The target is a helix-turn-helix DNA binding domain protein from Micrococcaceae.

Target sequence: MRRMSNVQTTSIASYQGLPLSARQTAVRRAITKLGAACNQQIADHLGVPVNQVTGRVFELREAGAVIESHKGLWKPTGRTVIYWKIAPAPVATASPAGPA

Starting antibody Fv, numbered sequentially along each chain: VH: EVQLVQSGAEVKKPGSSVKVSCKASGGSFSNYPISWVRQAPGQGLEWMGAIVPINDTTNYAQKFQGRVTITADESTSTAYMELSSLRSEDTAVYYCARENPPLKSGNYWGQGTLVTVSS VL: NFMLTQPHSVSESPGKTVTISCTRSSGSILSTFVQWYQQRPGSAPTTVIYEFNRRPSGVPDRFSGSIDSSSNSASLTISGLKTEDEADYYCQSLDYSIVEDIFGGGTKLTVL

The predicted pose of the binder on its target:
């Protein structure tokens, strides 16, 4: 069963003892520190195989936490890849007030 | 493991600039953020900024924006921090640090560089 | 942009246990990892805890980290205190919104 993640308001909390949540936190933190980063760059930074990063990036994208920055060359392979960045915060314009 | 060796102590006059180097050895350089953290005498640690050498991406603490410039040279595995418009309150030990990923523990820290700003 | 507040100093006798707190001023302490650094006099800091509660290789298991979400704080606990534990201790966390590493003000631990 695929794990859902959502960083906007509600459920991704990093804390001791939750390995899947810890892995998503590590990937999000890596992208934050690296700036725009491709999957292989994130994997190299974390010291894990790239196939362990791709799922976390997918989950973070579904949650709206991570978006595509650009496509660009990854020097070590010479291939064009997608670079990811942390999504900007939503623009808060007014109050919404709407009680739900 | 990784070692970070910094340039030697400097004495500077107010209004001048200082550039401190941080040479990494014993590991990969380009994919890891290099941070600069200072510590005034008797005070705590203060993050100044960081660079990611392969991306040439920099982030600066708001307090230092406009006065600090951090650069890296991948060919020599060396990061640099330059602080301009020095004042006496910039007297501090300046550290570089390289963050390790979650699978490896901790950060590697340089030995520190004392910068003294006095007339 | 949040602050991390630590007690200025703590002291305790050898063999006893001490806890050093680190309270985050705004936003959840759980939103990013907390690290702890030890700095002995005249030396660069070293990591004793990363990712809330993990120990680097070589750090004894009498060092532990914990989180209390209700007080929005992290804690470093050192049991079986030794005189070599006398140092300054700093907590640290990343502020994602401004991409800054935020340090606590530091705690001087005296072992008497």

Nothing here is measured; every structure and outcome is a computed prediction.

## VL Leu94

The binder bearing VL L94R is predicted to fall far short of the starting design, our running best. The leucine, in CDR-L3, rests against target Thr32, and with arginine there is no reliable bound structure. A long, positive side chain plausibly fits poorly beside the target's own Arg29 and Lys33. We keep the leucine.

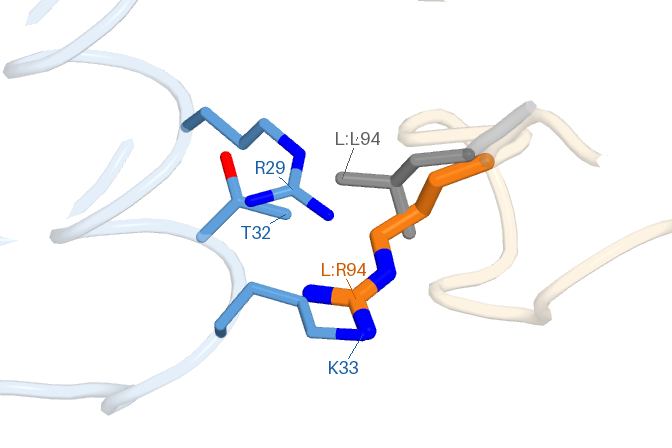
VL L94R is laid onto the earlier pose, with the old side chain gray, the new one orange, and target Arg29, Thr32 and Lys33 blue. Only one of the repeated predictions is pictured each time, with dashes for its possible hydrogen bonds; the text goes by what most predictions agree on, which may be fewer bonds.

## VH Glu99 and VL Tyr96

VH E99Y/VL Y96F is expected to weaken binding greatly, so we take neither mutation. In CDR-H3, Glu99 forms salt bridges with target Arg29 and Lys33, whereas tyrosine only grazes Arg29 and His45. In CDR-L3, phenylalanine keeps target Arg28 and Thr32 but loses Arg29, and the binder shifts. Lost charge pairing is a likely cause, although we cannot separate the two changes.

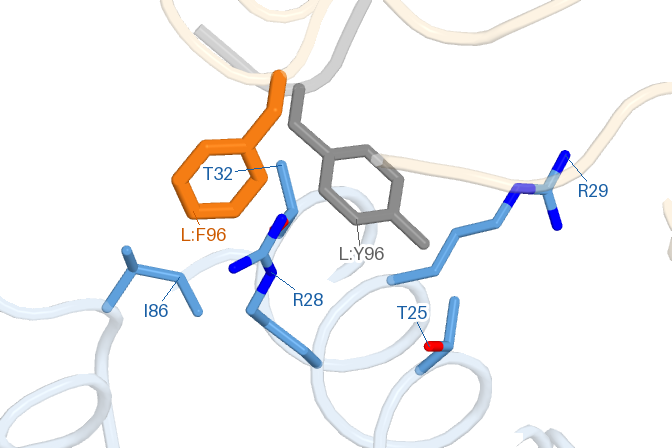
VL Y96F is shown near target Arg28, Arg29 and Thr32.

## VH Asn55, VL Phe33 and VL Phe52

With VH N55T/VL F33L/VL F52L, engagement with the target likely fades. Threonine in CDR-H2 lacks the asparagine's hydrogen bond to the backbone of target Leu34. In CDR-L1, Phe33 covers target Thr25 and Ala26, while leucine reaches only Thr25. The binder repositions, and neither new packing of VL Leu52 against target Ile12 nor a backbone hydrogen bond from VH Ile54 to target Lys75 appears to compensate. We stay with the starting design.

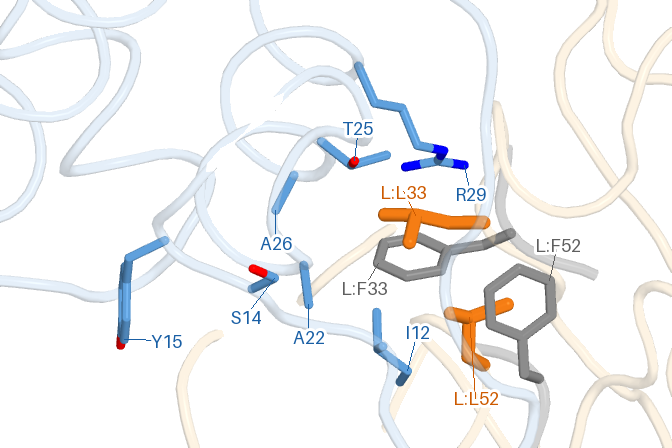
VL F33L/F52L is shown with target Ile12, Thr25 and Ala26.

## VH Asn31

Next comes VH N31V, and the predicted verdict is an improved binder. This CDR-H1 position gives up a backbone hydrogen bond to target His45 and instead nestles against Asp44 and Trp74. A nonpolar side chain may suit the neighbouring tryptophan ring better than an amide does. This variant becomes the running best.

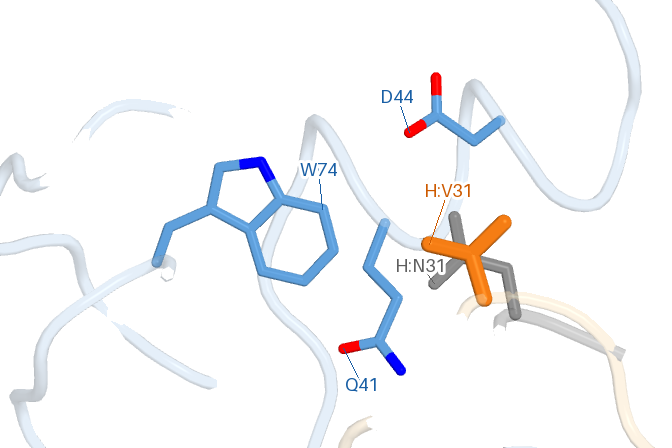
VH N31V is shown with target Gln41, Asp44 and Trp74.

## VH Val31 and VH Tyr32

If we now make VH V31L/Y32H, the binder is predicted to hold the target more strongly. Leucine leaves target Trp74 but stays against Asp44 and recovers the backbone hydrogen bond to His45. Where VH Tyr32 simply leans on target His45, histidine also hydrogen bonds to it. Elsewhere, VH Ile54 gains a backbone hydrogen bond to target Lys75, and VH Asn55 loses a hydrogen bond to target Gln41. Better pairing with His45 may explain the gain, and we carry both mutations forward.

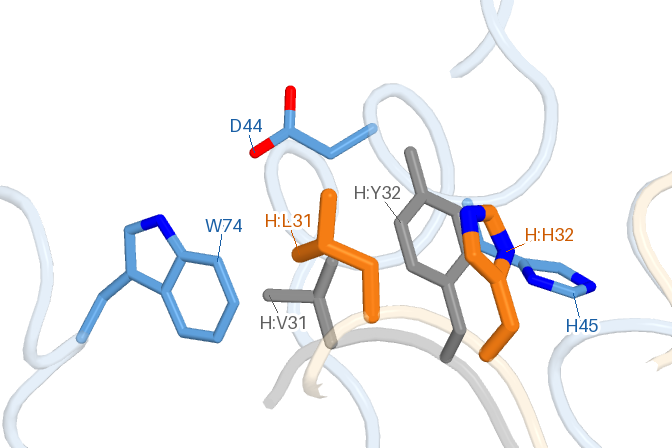
VH V31L/Y32H is shown with target Asp44, His45 and Trp74.

## VH Pro33 and VL Leu30

The VH P33Y/VL L30D variant is modelled to associate far less readily than the running best. In CDR-H1, proline sits against target Leu34 and His45; tyrosine meets Lys33 instead. In CDR-L1, aspartate loses the leucine's packing with target Ala13 and its backbone pairing with Ser14. The binder moves, gaining contacts through VH Thr57 and Asn59 but pulling VH His32 off target His45. Either mutation could be responsible, and we drop both.

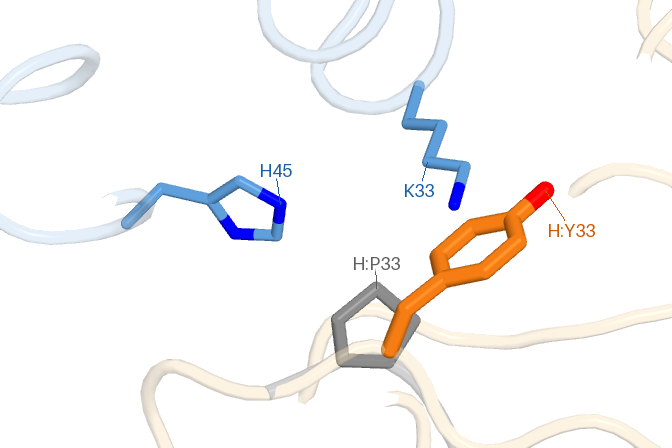
VH P33Y is shown with target Lys33 and His45, with the old binder laid onto the new pose.

## VH Ile54

The binder bearing VH I54L performs about like the running best in the predictions. Isoleucine, in CDR-H2, contacts target Trp74 and Pro76 and makes a backbone hydrogen bond to Lys75. Leucine keeps only Trp74 and adds Gln41, while a salt bridge from VH Glu74 to target Lys75 disappears. Aliphatic contact with the tryptophan may be enough here. Isoleucine stays.

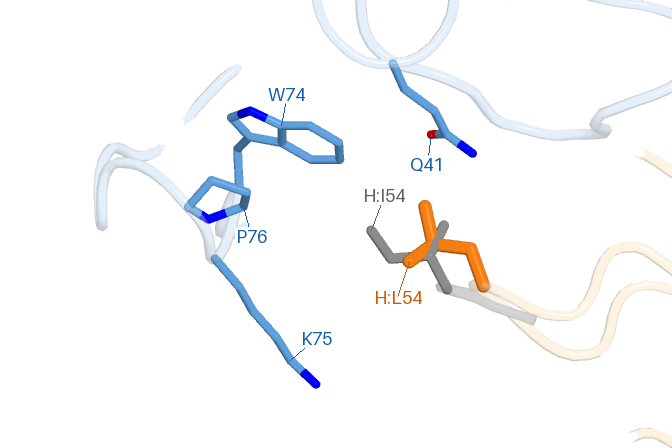
VH I54L is shown with target Gln41, Trp74, Lys75 and Pro76.

## VH Ile54 and VL Phe33

VH I54W/VL F33Y is expected to weaken binding sharply. Tryptophan trades target Trp74, Lys75 and Pro76 for Gln41, and VH Asn55 and Glu74 lose polar links to the target. VL Phe33 now spans target Ile12, Ala22, Thr25 and Ala26; tyrosine hydrogen bonds to the Ala22 backbone and lies against Thr25 and Arg29. Extra bulk or polarity may disturb these largely nonpolar patches, and we keep neither mutation.

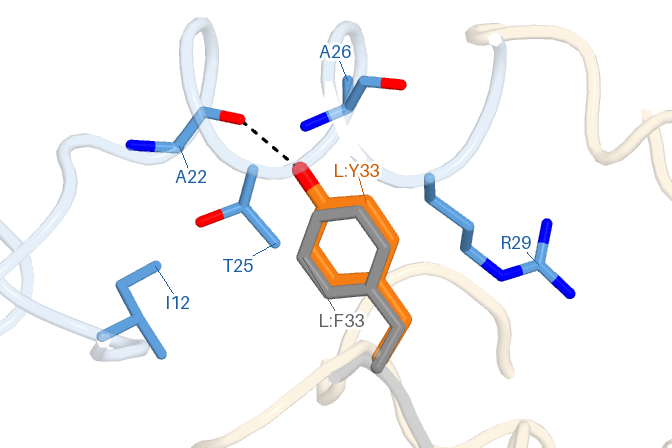
VL F33Y is shown with target Ile12, Ala22, Thr25, Ala26 and Arg29.

## VL Tyr96

The VL Y96A variant's engagement with the target likely remains steady. Tyrosine lies across target Arg28, Arg29 and Thr32, while alanine just brushes Thr32. The contacts alone don't explain why this costs so little, a reminder that touching the target need not mean contributing much. The running best is unchanged.

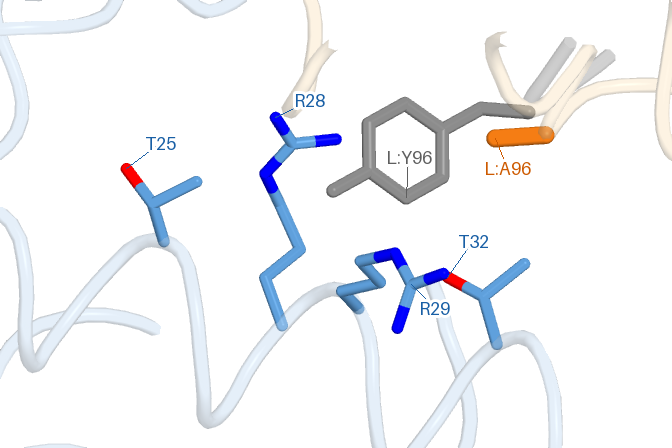
VL Y96A is shown with target Thr25, Arg28, Arg29 and Thr32.

## VL Leu94 and VL Asp101

For VL L94I/D101S, the computed verdict is a severely impaired binder. These CDR-L3 residues converge on target Lys33: leucine presses against it and Thr32, and aspartate pairs with its charge. The variant cannot be placed on the target with confidence. Serine cannot form that salt bridge, and isoleucine's different branching may also matter. We set both aside.

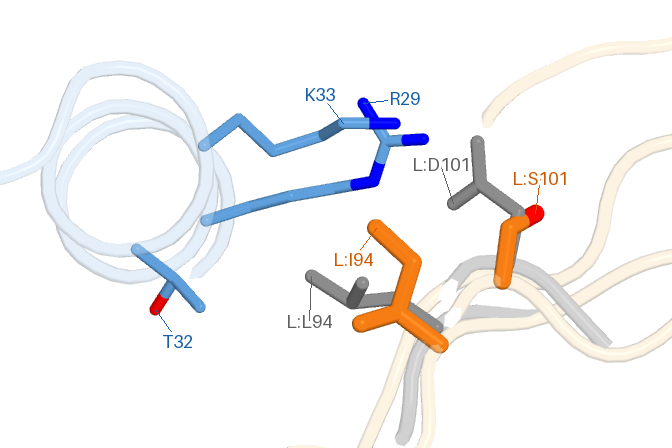
VL L94I/D101S is laid onto the earlier pose beside target Arg29, Thr32 and Lys33.

## VH Leu31, VH His32 and VL Leu30

If we make VH L31N/VH H32Y/VL L30I, the binder is predicted to bind far less strongly. The VH mutations restore the starting residues, whose hydrogen bonds now go to target Asp44 rather than His45. VL Ile30 only skims target Ile12 and Ala13 and loses the backbone pairing with Ser14. Undoing the earlier gains probably contributes, and branching close to the backbone may hinder the approach to that strand. None of these is kept.

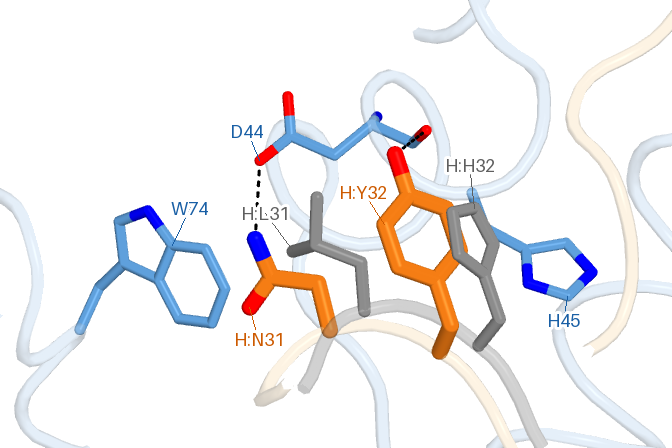
VH L31N/H32Y is shown with target Asp44, His45 and Trp74.

## VL Phe33

The binder bearing VL F33L alone is predicted to underperform the running best. Leucine retains target Thr25 and Ala26 and adds Arg29, but no longer reaches Ile12 or Ala22. Across the interface, VH Leu31 exchanges its backbone hydrogen bond to target His45 for contact with Trp74. The broad phenyl ring seems to cover this helix face better, so it stays.

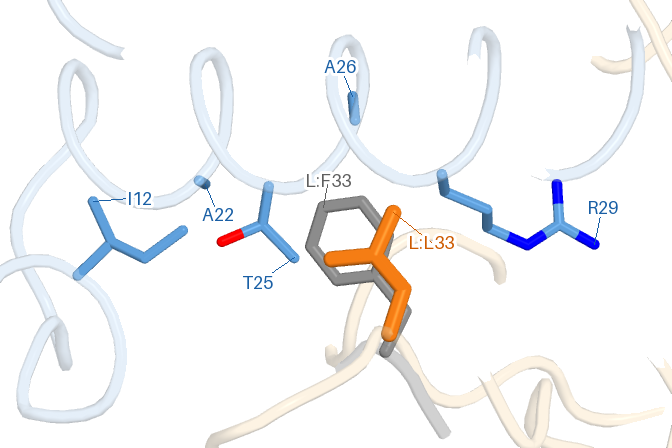
VL F33L is shown with target Ile12, Ala22, Thr25, Ala26 and Arg29.

## VH His32, VL Leu30 and VL Phe52

VH H32L/VL L30D/VL F52M is expected to weaken binding. VH Leu32 still touches target His45, but the hydrogen bonds to it from VH positions 31 and 32 are gone. VL Asp30 again lets go of target Ala13 and Ser14, and methionine in CDR-L2 loses the phenylalanine's contact with target Ile12 and Ala13. Any of these losses could contribute, and we keep the running best.

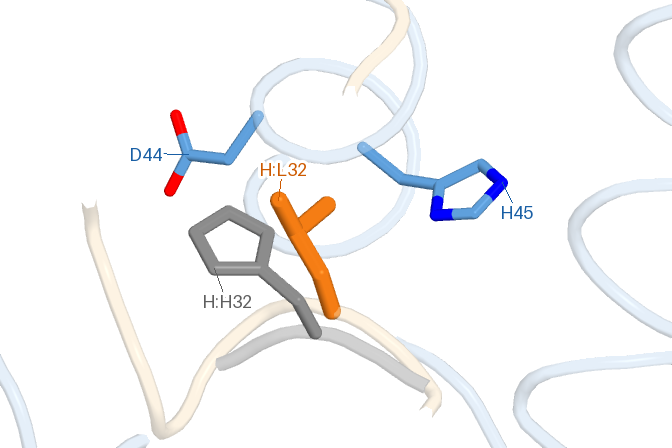
VH H32L is shown with target Asp44 and His45.

## VH Asn55, VH Pro102 and VL Tyr96

With VH N55T/VH P102R/VL Y96H, predicted engagement with the target intensifies. In CDR-H3, proline scarcely reaches target Leu46, whereas arginine hydrogen bonds to the Asp44 backbone and rests on Gly47. VL His96 preserves the tyrosine's packing and adds hydrogen bonds to target Arg28 and Thr32. VH Thr55 gives up hydrogen bonds to the backbone of target Leu34 and Ala36. The new polar contacts plausibly outweigh that loss, though no single mutation can take the credit. All three enter the running best.

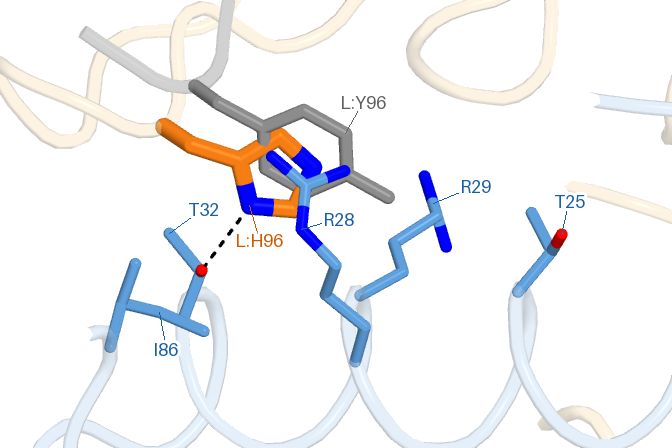
VL Y96H is shown near target Arg28, Arg29 and Thr32.

## VH Ile54, VL Phe33 and VL Leu94

For VH I54E/VL F33H/VL L94Y, the prediction is a much poorer binder, with no dependable bound arrangement. In the running best, VH Ile54 meets target Trp74 and Pro76, while VL Phe33 and Leu94 line the target helix from Thr25 to Lys33. Each mutation makes a hydrophobic side chain more polar, which may spoil that packing. We take none.

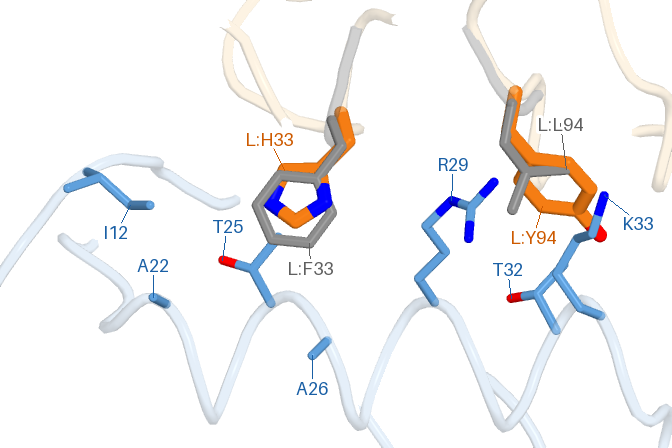
VL L94Y/F33H is laid onto the earlier pose near target Thr25, Ala26, Arg29, Thr32 and Lys33.

## VL Leu30 and VL Leu94

If we introduce VL L30K/L94W, binding is expected to be much weaker. Lysine loses the leucine's hold on target Ala13 and Ser14. Tryptophan keeps target Arg29 and Lys33 but leaves Thr32, perhaps because it is too large to sit as leucine does. The binder settles differently: VL Asp101 gains a salt bridge to target Arg29, but VL Ser31, Phe33 and Phe52 each lose contact at part of their site. Both leucines stay.

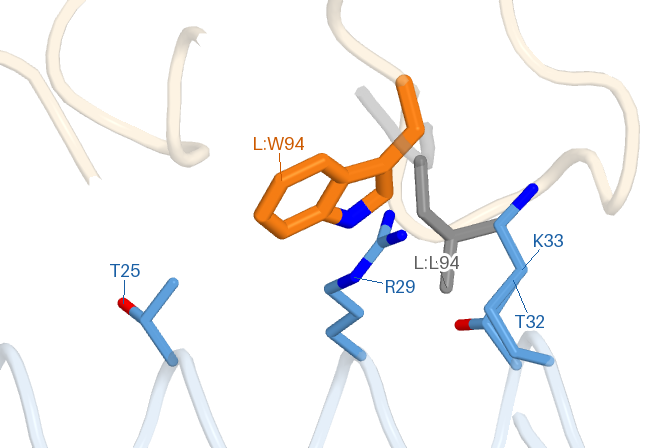
VL L94W is shown with target Thr25, Arg29, Thr32 and Lys33.

## VH Pro33 and VL His96

The VH P33W/VL H96I variant is modelled to associate far less readily than the running best. Proline fits against target Lys33 and Leu34, and histidine hydrogen bonds to target Arg28 and Thr32; the variant yields no trustworthy complex to compare. Isoleucine cannot make those side-chain bonds, but neither can the tolerated alanine, so crowding by tryptophan is the stronger suspect. Neither mutation is kept.

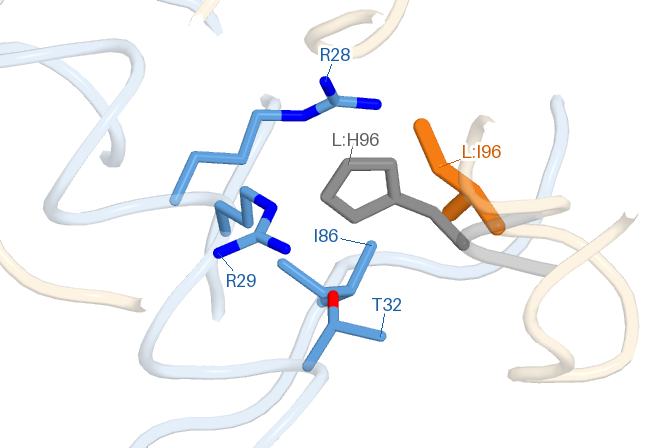
VL H96I is laid onto the earlier pose beside target Arg28, Arg29, Thr32 and Ile86.

## VH Val52, VH Thr55 and VL Phe33

The binder bearing VH V52I/VH T55Y/VL F33M is predicted to trail the running best by a wide margin. Isoleucine contacts target Leu34 as valine does, and tyrosine firms up the threonine's light touch on Leu34 and Gln41. Methionine keeps target Thr25 but exchanges Ala26 and Arg29 for Ile12. The binder is displaced, and VH His32 loses target His45. Added bulk in CDR-H2 or the missing VL ring could be the cause, and we drop all three.

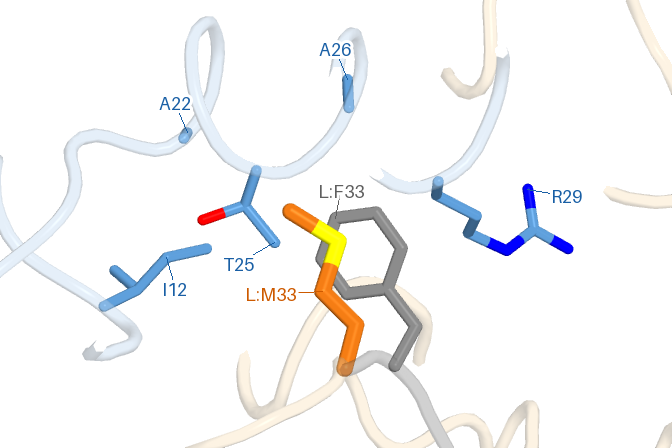
VL F33M is shown with target Ile12, Ala22, Thr25, Ala26 and Arg29.

## What this target wants

The overall best design carries VH N31L/Y32H/N55T/P102R and VL Y96H. It is predicted to bind far better than the start, with a confidently modelled interface.

Final sequence: VH: EVQLVQSGAEVKKPGSSVKVSCKASGGSFSLHPISWVRQAPGQGLEWMGAIVPITDTTNYAQKFQGRVTITADESTSTAYMELSSLRSEDTAVYYCARENPRLKSGNYWGQGTLVTVSS VL: NFMLTQPHSVSESPGKTVTISCTRSSGSILSTFVQWYQQRPGSAPTTVIYEFNRRPSGVPDRFSGSIDSSSNSASLTISGLKTEDEADYYCQSLDHSIVEDIFGGGTKLTVL

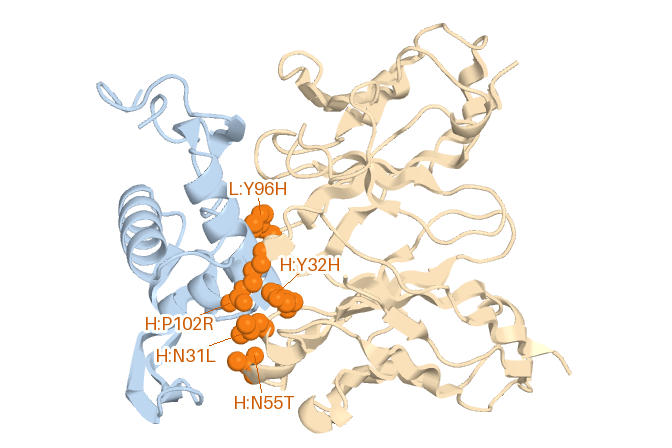
The whole final complex shows the target in pale blue, the binder in pale orange, and side chains that differ from the start as orange spheres.

The predictions favor a binder that meets the target helix from Thr25 to Leu34 with both charge and close packing. Acidic VH Glu99 and VL Asp101 pair with target Arg29 and Lys33, surrounded by an aromatic VL Phe33, aliphatic VL Leu94 and Val99, and compact VH Pro33 and Val52. Single mutations support VL Phe33 and Leu94 directly; the rest is inferred from contacts or combined changes.

Around target Asp44 and His45, they favor a nonpolar residue at VH 31, a hydrogen-bonding histidine at VH 32 and a long arginine at VH 102. That arginine arrives together with VH Thr55 and VL His96, the latter at a position that also accepts alanine. At the edges, they favor VL Leu30 and Phe52 along the target strand from Ile12 to Ser14, and isoleucine or leucine at VH 54 against target Trp74.

The predictions disfavor variants that remove either acid, put large rings at VH 33 or VL 94, place a positive charge at VL 94, or replace VL Leu30 or Phe33. Here, a new contact does not appear to repay a shift in how the whole binder sits.